Interviewer: The target is a polyketide cyclase: MEIRNTIVINADYDSVFDISNDIERWPELFDEYTDAEIIEREGNRIHFRLSHTNGNSWVSWRDLDKENGRCHAERVSPMKPFRHMYIDWEYHKTDAGIEMVWIQDFAMDPESEISDEKARDYMNSHSQVNMQTMKRIIEEEYQHASA

The starting design is a 79-residue minibinder: DEEEDEEEAKKKLKIFLKFLKKMLKKILKALKKILEGDDEEDIEEDKEELKLLLAKVEINIFFYFMFFYSDNNERKKKQ

Backbone model:
């Protein structure tokens, strides 16, 4: 199951890329995370742990490709309730700012009581809400730094 | 064992209830702004903020129960 969401952020590329990938700030950017801990940095690959307001924590890794405006991430452990979770972010320059594109490829674990289709609807809404929040924060910080 | 599982469940519930309390405060603040607003443009902005807050609550309720059911089933099978 693949979902795709986009938003345009009126800020420069360095601000958009660097703030959106500041994993330790994700609890500030997204209300649903209670903690974000860097486990290891290996070149452009970051291993990290996220803690969620549902009381769960999991480990992921994320590759940053700032030169090409791309990020790739995968959830590692625990995988439940997902069978897989692949995340790709793209950053495109436009006349109105930076277009941030979030591409999520997932499947629910067969034992999950939640179908892929129902999870897709919630994942789409989740992405749209988080992109709006991120847009607001990045634009506010960019305008402040420009003053 | 069952005592450790109950303690873990209570901890997760406490974390989730803390989040809900935080979101309720934000929702009430947004509602107050809407009710006290004079300018139509400002009221529409506050309504969009309220919609985002309500969506966050709904989404996180979904994730709380989604992870809860899957975690219970996984532990039972790993015995």
């Amino acid at each position: 199951m693949e979902i795709r969401n986009t938003i345009v952020i009126n800020a420069d590329y360095d601000s958009v890329f660097d703030i959106s990938n500041d994993i330790e700030r994700w609890p500030e950017l997204f209300d649903e995370y209670t903690d974000a801990e860097i486990i290891e940095r290996e070149g452009n690959r970051i291993h990290f742990r996220l803690s969620h307001t549902n009381g769960n924590s999991w480990v992921s890794w994320r590759d940053l490709d700032k030169e090409n405006g791309r990020c790739h991430a995968e959830r590692v452990s625990p995988m439940k309730p997902f069978r897989h979770m692949y995340i790709d972010w793209e950053y495109h320059k436009t006349d109105a700012g930076i277009e941030m594109v979030w591409i999520q490829d997932f499947a629910m674990d067969p034992e999950s009581e939640i179908s892929d289709e129902k999870a897709r609807d919630y994942m789409n809404s989740h992405s749209q809400v988080n992109m709006q929040t991120m847009k607001r924060i990045i634009e506010e910080e960019y305008q402040h730094a420009s003053a | 064992d069952e005592e450790e599982d109950e303690e873990e469940a209570k901890k997760k519930l406490k974390i989730f209830l803390k989040f809900l309390k935080k979101m309720l405060k934000k929702i009430l603040k947004a509602l107050k702004k809407i009710l006290e607003g004079d300018d139509e443009e400002d009221i529409e902005e506050d309504k969009e903020e309220l919609k985002l807050l309500l969506a966050k609550v709904e989404i996180n309720i979904f994730f709380y129960f989604m992870f809860f059911y899957s975690d219970n089933n996984e532990r039972k099978k790993k015995q």

Where do they meet?

Designer: Binder helix 1 lies against target D31 and the stretch from T53 to N56. Binder helix 2 follows the target helix bearing Y122, H126 and V129, and reaches the loops around P81 and E111. All the structures and effects here are computed, not measured. Each variant is compared with the template, the best design so far, and replacements always refer to the binder.

Interviewer: If F67Q were the only difference from the template, would predicted binding remain the same?

Designer: Yes, about the same, so the template stays. In helix 2, F67 rests against target N54, N56 and P81. Glutamine trades that for a hydrogen bond to the N54 backbone, apparently an even exchange.

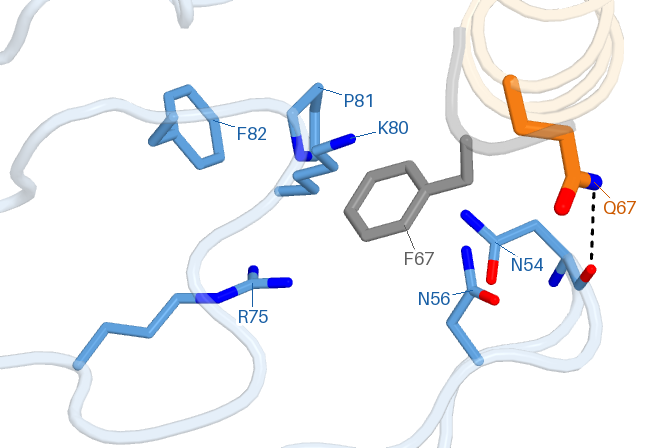
F67Q near target N54, N56 and P81, with the old side chain gray, the new one orange and target residues blue. These views use one predicted model apiece and draw its polar contacts as dashes; the discussion ignores those that don't recur across predictions.

Interviewer: Is the variant with K56R and F62L predicted to bind more strongly?

Designer: No, more weakly, and it cannot be placed reliably. In the template's helix 2, K56 forms a salt bridge with target D31 and a hydrogen bond to T133, while F62 lies against target I114 and Y122. Either replacement could be responsible.

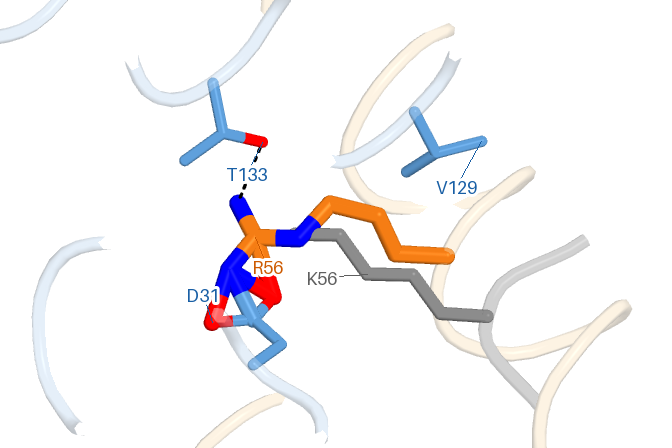
K56R with target D31, V129 and T133.

Interviewer: What's the likely effect of L52P, Y69M and E74Q, all in helix 2?

Designer: Likely a loss in binding, with no dependable pose. L52 normally touches target V129 and Q132, E74 touches target K80, and Y69 has no stable partner. The helix-breaking proline is my suspect, though this variant doesn't isolate it.

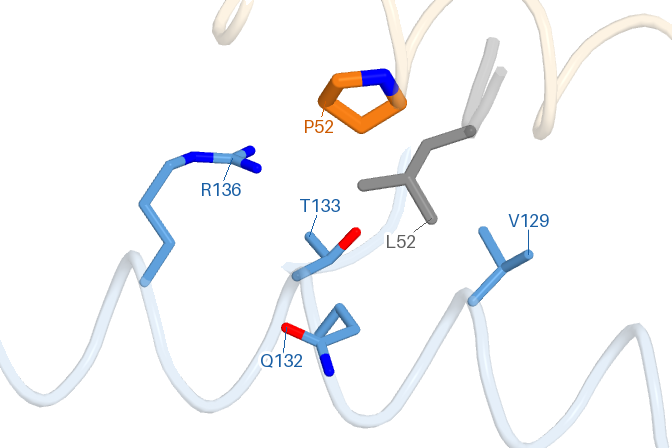
L52P near target V129 and Q132.

Interviewer: Does the F19T variant retain less predicted affinity than the template?

Designer: Yes, less, and its placement is uncertain. F19 in helix 1 covers target D31 and T53. Threonine is probably too small to do so, and it favors helices less.

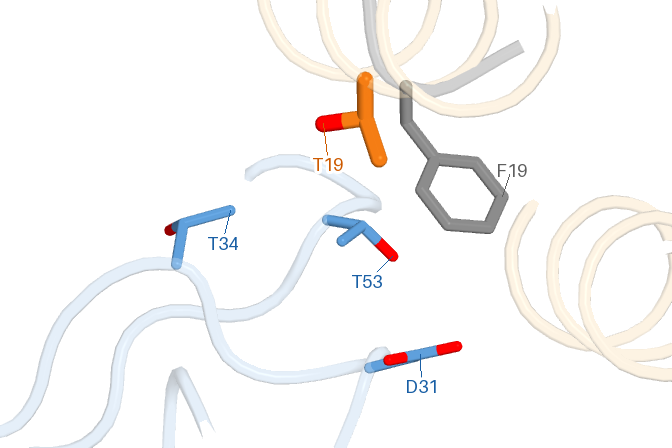
F19T with target D31, T34 and T53.

Interviewer: With K11R alone, would modelled binding stay the same?

Designer: No, it would increase, and this becomes the template. K11 in helix 1 has no lasting contact, whereas arginine's longer side chain hydrogen-bonds to the backbone of target G55, which plausibly explains the gain. Elsewhere, binder E49 gains a salt bridge with target R136, and binder N60 loses its bond to target T53.

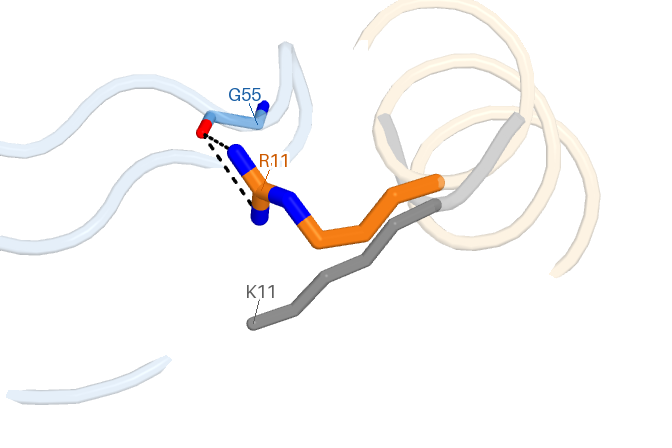
K11R beside target G55.

Interviewer: Is Y69R expected to make a stronger binder?

Designer: No, it should bind about as well, so it isn't kept. Y69 only grazes target E113, and arginine forms a salt bridge there. That pairing may be too exposed to water to add much.

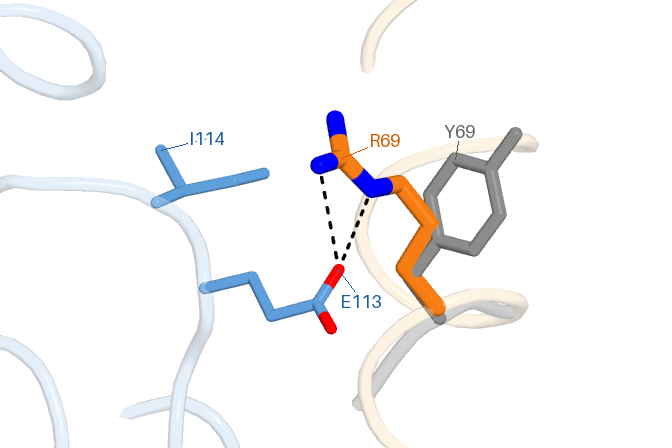
Y69R with target E113 and I114.

Interviewer: What's the likely effect of K26W with D71Y?

Designer: Likely a large loss in binding, with no reliable pose. Tryptophan cannot reproduce the salt bridge from K26, in helix 1, to target D31. D71 in helix 2 only brushes target N56, but a bulky tyrosine there could also contribute.

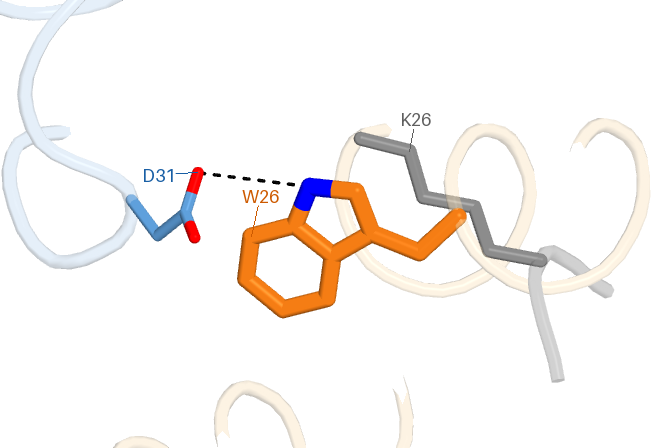
K26W beside target D31.

Interviewer: Does the E49W variant retain less computed affinity?

Designer: No, about the same, and the template stands. This helix 2 position gives up its salt bridge with target R136, but tryptophan lies against target T133 and R136 instead. The packing seems to compensate.

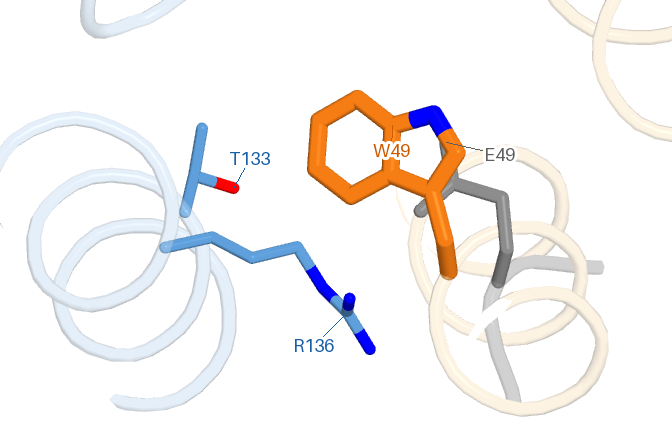
E49W with target T133 and R136.

Interviewer: If R11K, D71N and E74S were the only differences, would predicted binding hold steady?

Designer: No, it would decrease. Lysine loses the bond to target G55, serine hardly reaches target K80, and position 71 still just skims target N56. Undoing the helpful arginine probably accounts for at least part of the drop.

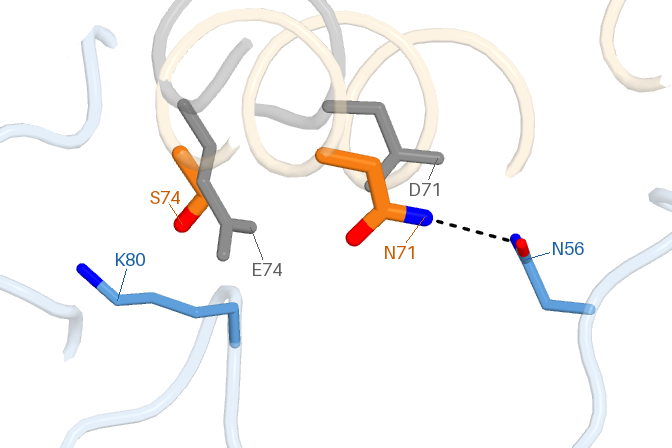
E74S and D71N with target K80 and N56.

Interviewer: Is the F16Y variant a stronger binder in the predictions?

Designer: No, it's weaker, and no pose is convincing. F16 in helix 1 makes a backbone-to-backbone hydrogen bond with target T53. Tyrosine could make that too, so the contact doesn't explain the loss.

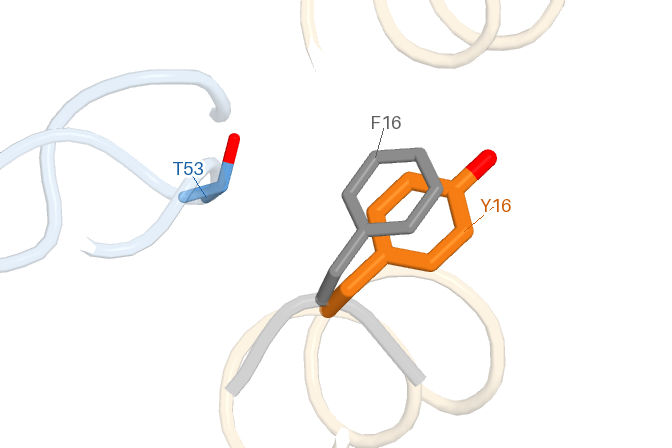
F16Y beside target T53.

Interviewer: What's the likely effect of F62M with F63Y?

Designer: Likely a loss in binding. In this template F62 lies against target K118 and Y122, and methionine keeps only Y122. Next door, F63 packs against target M123 and H126, while tyrosine meets Y122 and H126 and bonds to the backbone of Y122 and M123. Those bonds may not repay the altered packing, though the two replacements can't be separated.

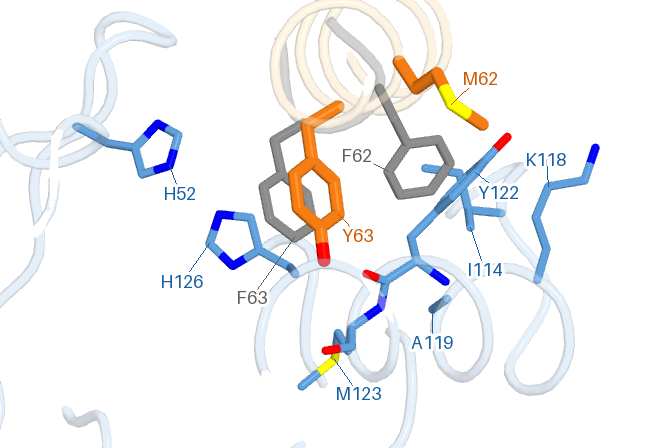
F63Y and F62M near target K118, Y122, M123 and H126.

Interviewer: Does the variant with L52M, I59F and N73K, in helix 2, retain less predicted affinity?

Designer: Yes, less. Methionine keeps the contact with target V129, and lysine gains a bond to the backbone of target E111. I59 touches target S125, H126 and V129, whereas phenylalanine shifts to Y122, M123 and H126. The ring may fit poorly, but the contacts single out no cause.

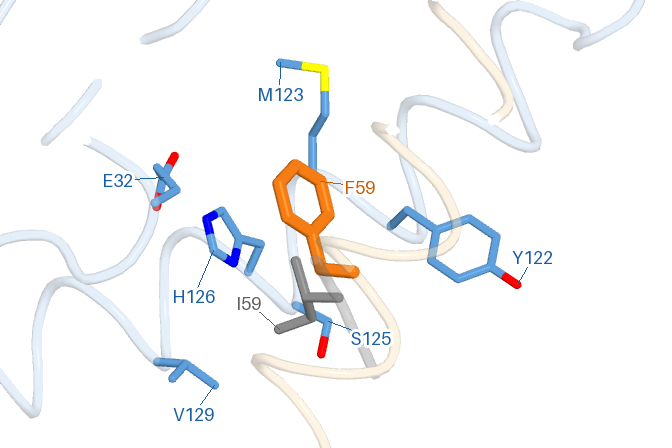
I59F among target Y122, M123, S125, H126 and V129.

Interviewer: With L52P as the only difference, would expected binding be unchanged?

Designer: No, it would fall sharply, and the binder has no reliable placement. Leucine rests on target V129. Proline lacks a backbone NH and probably distorts helix 2, which supports the earlier suspicion.

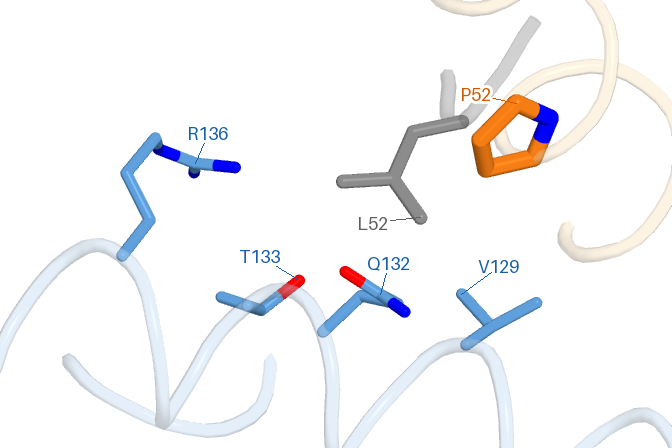
L52P near target V129 and T133.

Interviewer: Is the variant with K12R, Y64R and F67W predicted to be stronger?

Designer: No, far weaker, with an uncertain pose. K12 in helix 1 hydrogen-bonds to target N56, Y64 in helix 2 leans on target N54, and F67 touches both. Larger or newly charged side chains may crowd this shared patch.

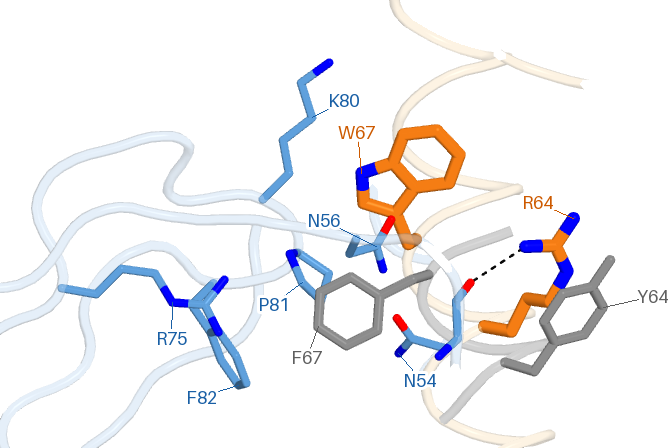
F67W and Y64R near target N54, N56 and P81.

Interviewer: What's the likely effect of A9D, I59H and F67Q?

Designer: Likely a large gain in binding, and all three enter the template. Position 9 in helix 1 makes no steady contact before or after. Histidine gives up target V129 but meets Y122 and hydrogen-bonds to S125 and H126, which isoleucine's side chain cannot do. Q67 bonds to target N56. Since F67Q alone changed little, H59 is a plausible contributor, though it isn't isolated.

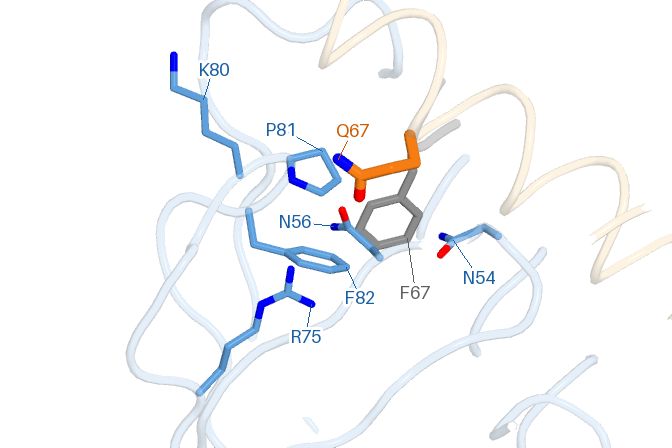
F67Q with target N54, N56 and P81.

Interviewer: Does the variant with H59S, F62L and Q67H retain less modelled affinity?

Designer: Yes, far less. Serine keeps target H126 but loses S125 and Y122. F62 now spans target I114, K118, A119 and Y122, while leucine reaches only Y122. H67 touches target N56 without glutamine's hydrogen bond. These losses may add up.

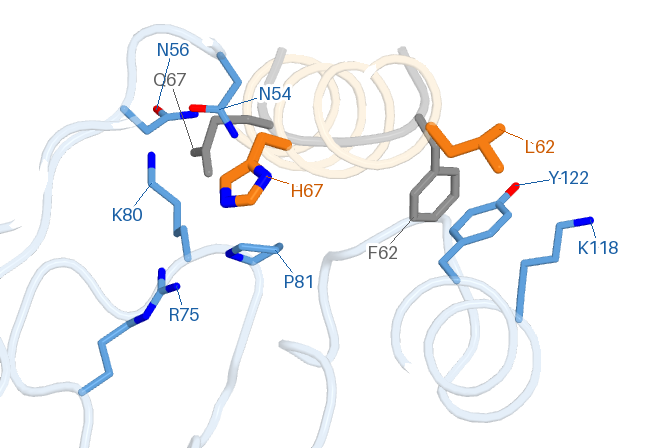
Q67H and F62L near target N56, P81, K118 and Y122.

Interviewer: If only D5E, R11K and H59I differed, would predicted binding remain the same?

Designer: No, it would drop greatly. Position 5 in helix 1 has no regular partner either way. Lysine loses the bond to target G55, and isoleucine regains target V129 but forfeits the bonds to S125 and H126. That fits a role for both R11 and H59, without showing their shares.

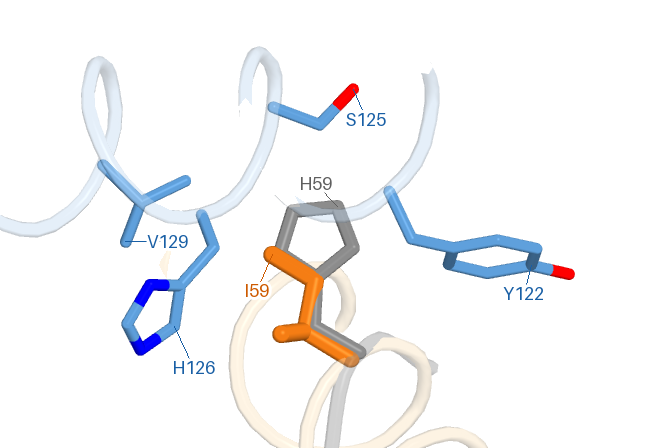
H59I with target Y122, S125, H126 and V129.

Interviewer: Is the variant with F16M, K56Q and Y64F expected to bind more strongly?

Designer: No, much more weakly, and it has no trustworthy pose. Neutral glutamine cannot replace the salt bridge from K56 to target D31. But F16 beside target T53 and Y64 against target N54 also change, so the cause stays open.

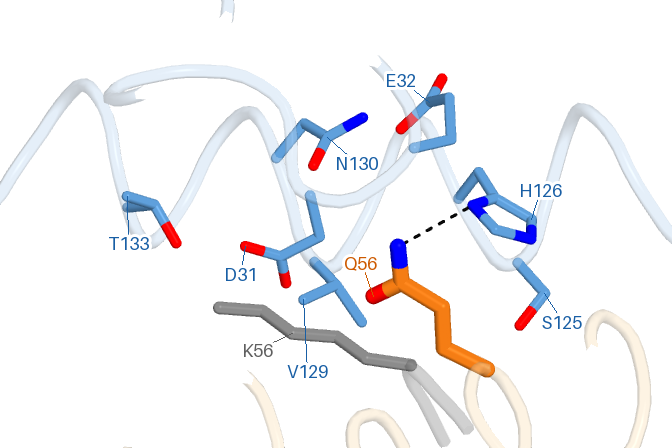
K56Q near target D31, V129 and T133.

Interviewer: What's the likely effect of K22R with Y69E?

Designer: Likely a gain in binding, so both are kept. In helix 1, K22 has only a glancing contact with target D31 in this template, while arginine forms a salt bridge and bonds to its backbone. E69 goes beyond tyrosine's light touch to bond with the backbone of target E113, though it brings like charges together. The arginine seems the more natural explanation, but neither replacement appears alone.

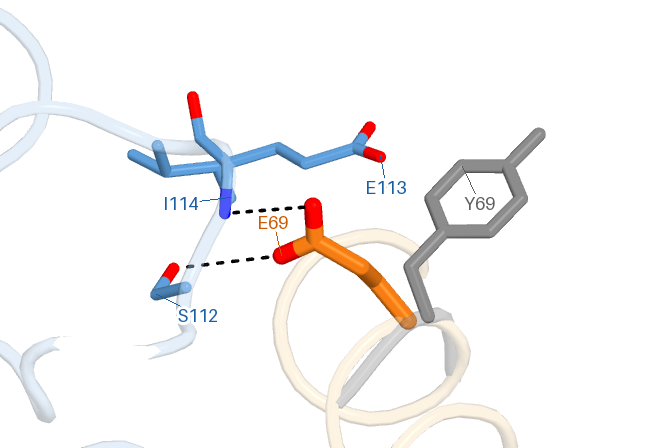
Y69E with target S112, E113 and I114.

Interviewer: Which design is best overall?

Designer: That one, carrying A9D, K11R, K22R, I59H, F67Q and Y69E. It has a confidently modelled interface and is predicted to bind far better than the start. Its sequence is: DEEEDEEEDKRKLKIFLKFLKRMLKKILKALKKILEGDDEEDIEEDKEELKLLLAKVEHNIFFYFMQFESDNNERKKKQ

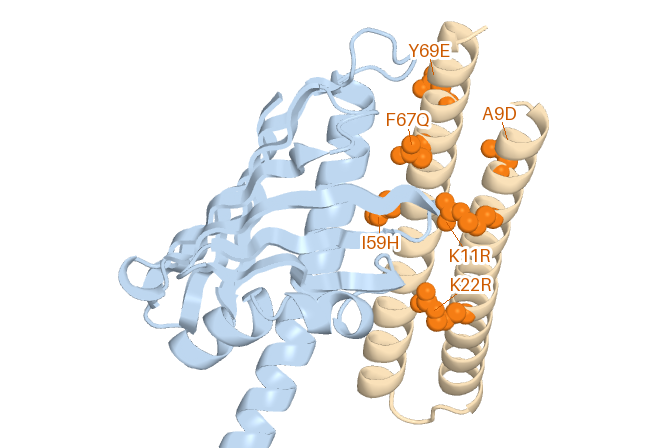
The final complex, with the target pale blue, the binder pale orange and side chains that differ from the start as orange spheres.

Interviewer: What does this target want from a binder?

Designer: The predictions favor positive side chains around target D31, supplied by binder R22, K26 and K56, and an arginine at binder position 11 to reach the backbone of target G55. They favor histidine at binder position 59, hydrogen-bonding to target S125 and H126. Phenylalanine is preferred at binder positions 16 and 19, near target T53, and at 62 and 63, along the target's Y122 helix. The evidence is direct for 11, 16 and 19, while the rest comes from combined replacements.

Binder positions 49, 67 and 69 look more tolerant, and an added salt bridge doesn't guarantee a gain. The predictions argue against proline at binder position 52 and against shrinking F19. More tentatively, they discourage shrinking F62, removing positive charge near target D31, or crowding target N54 and N56.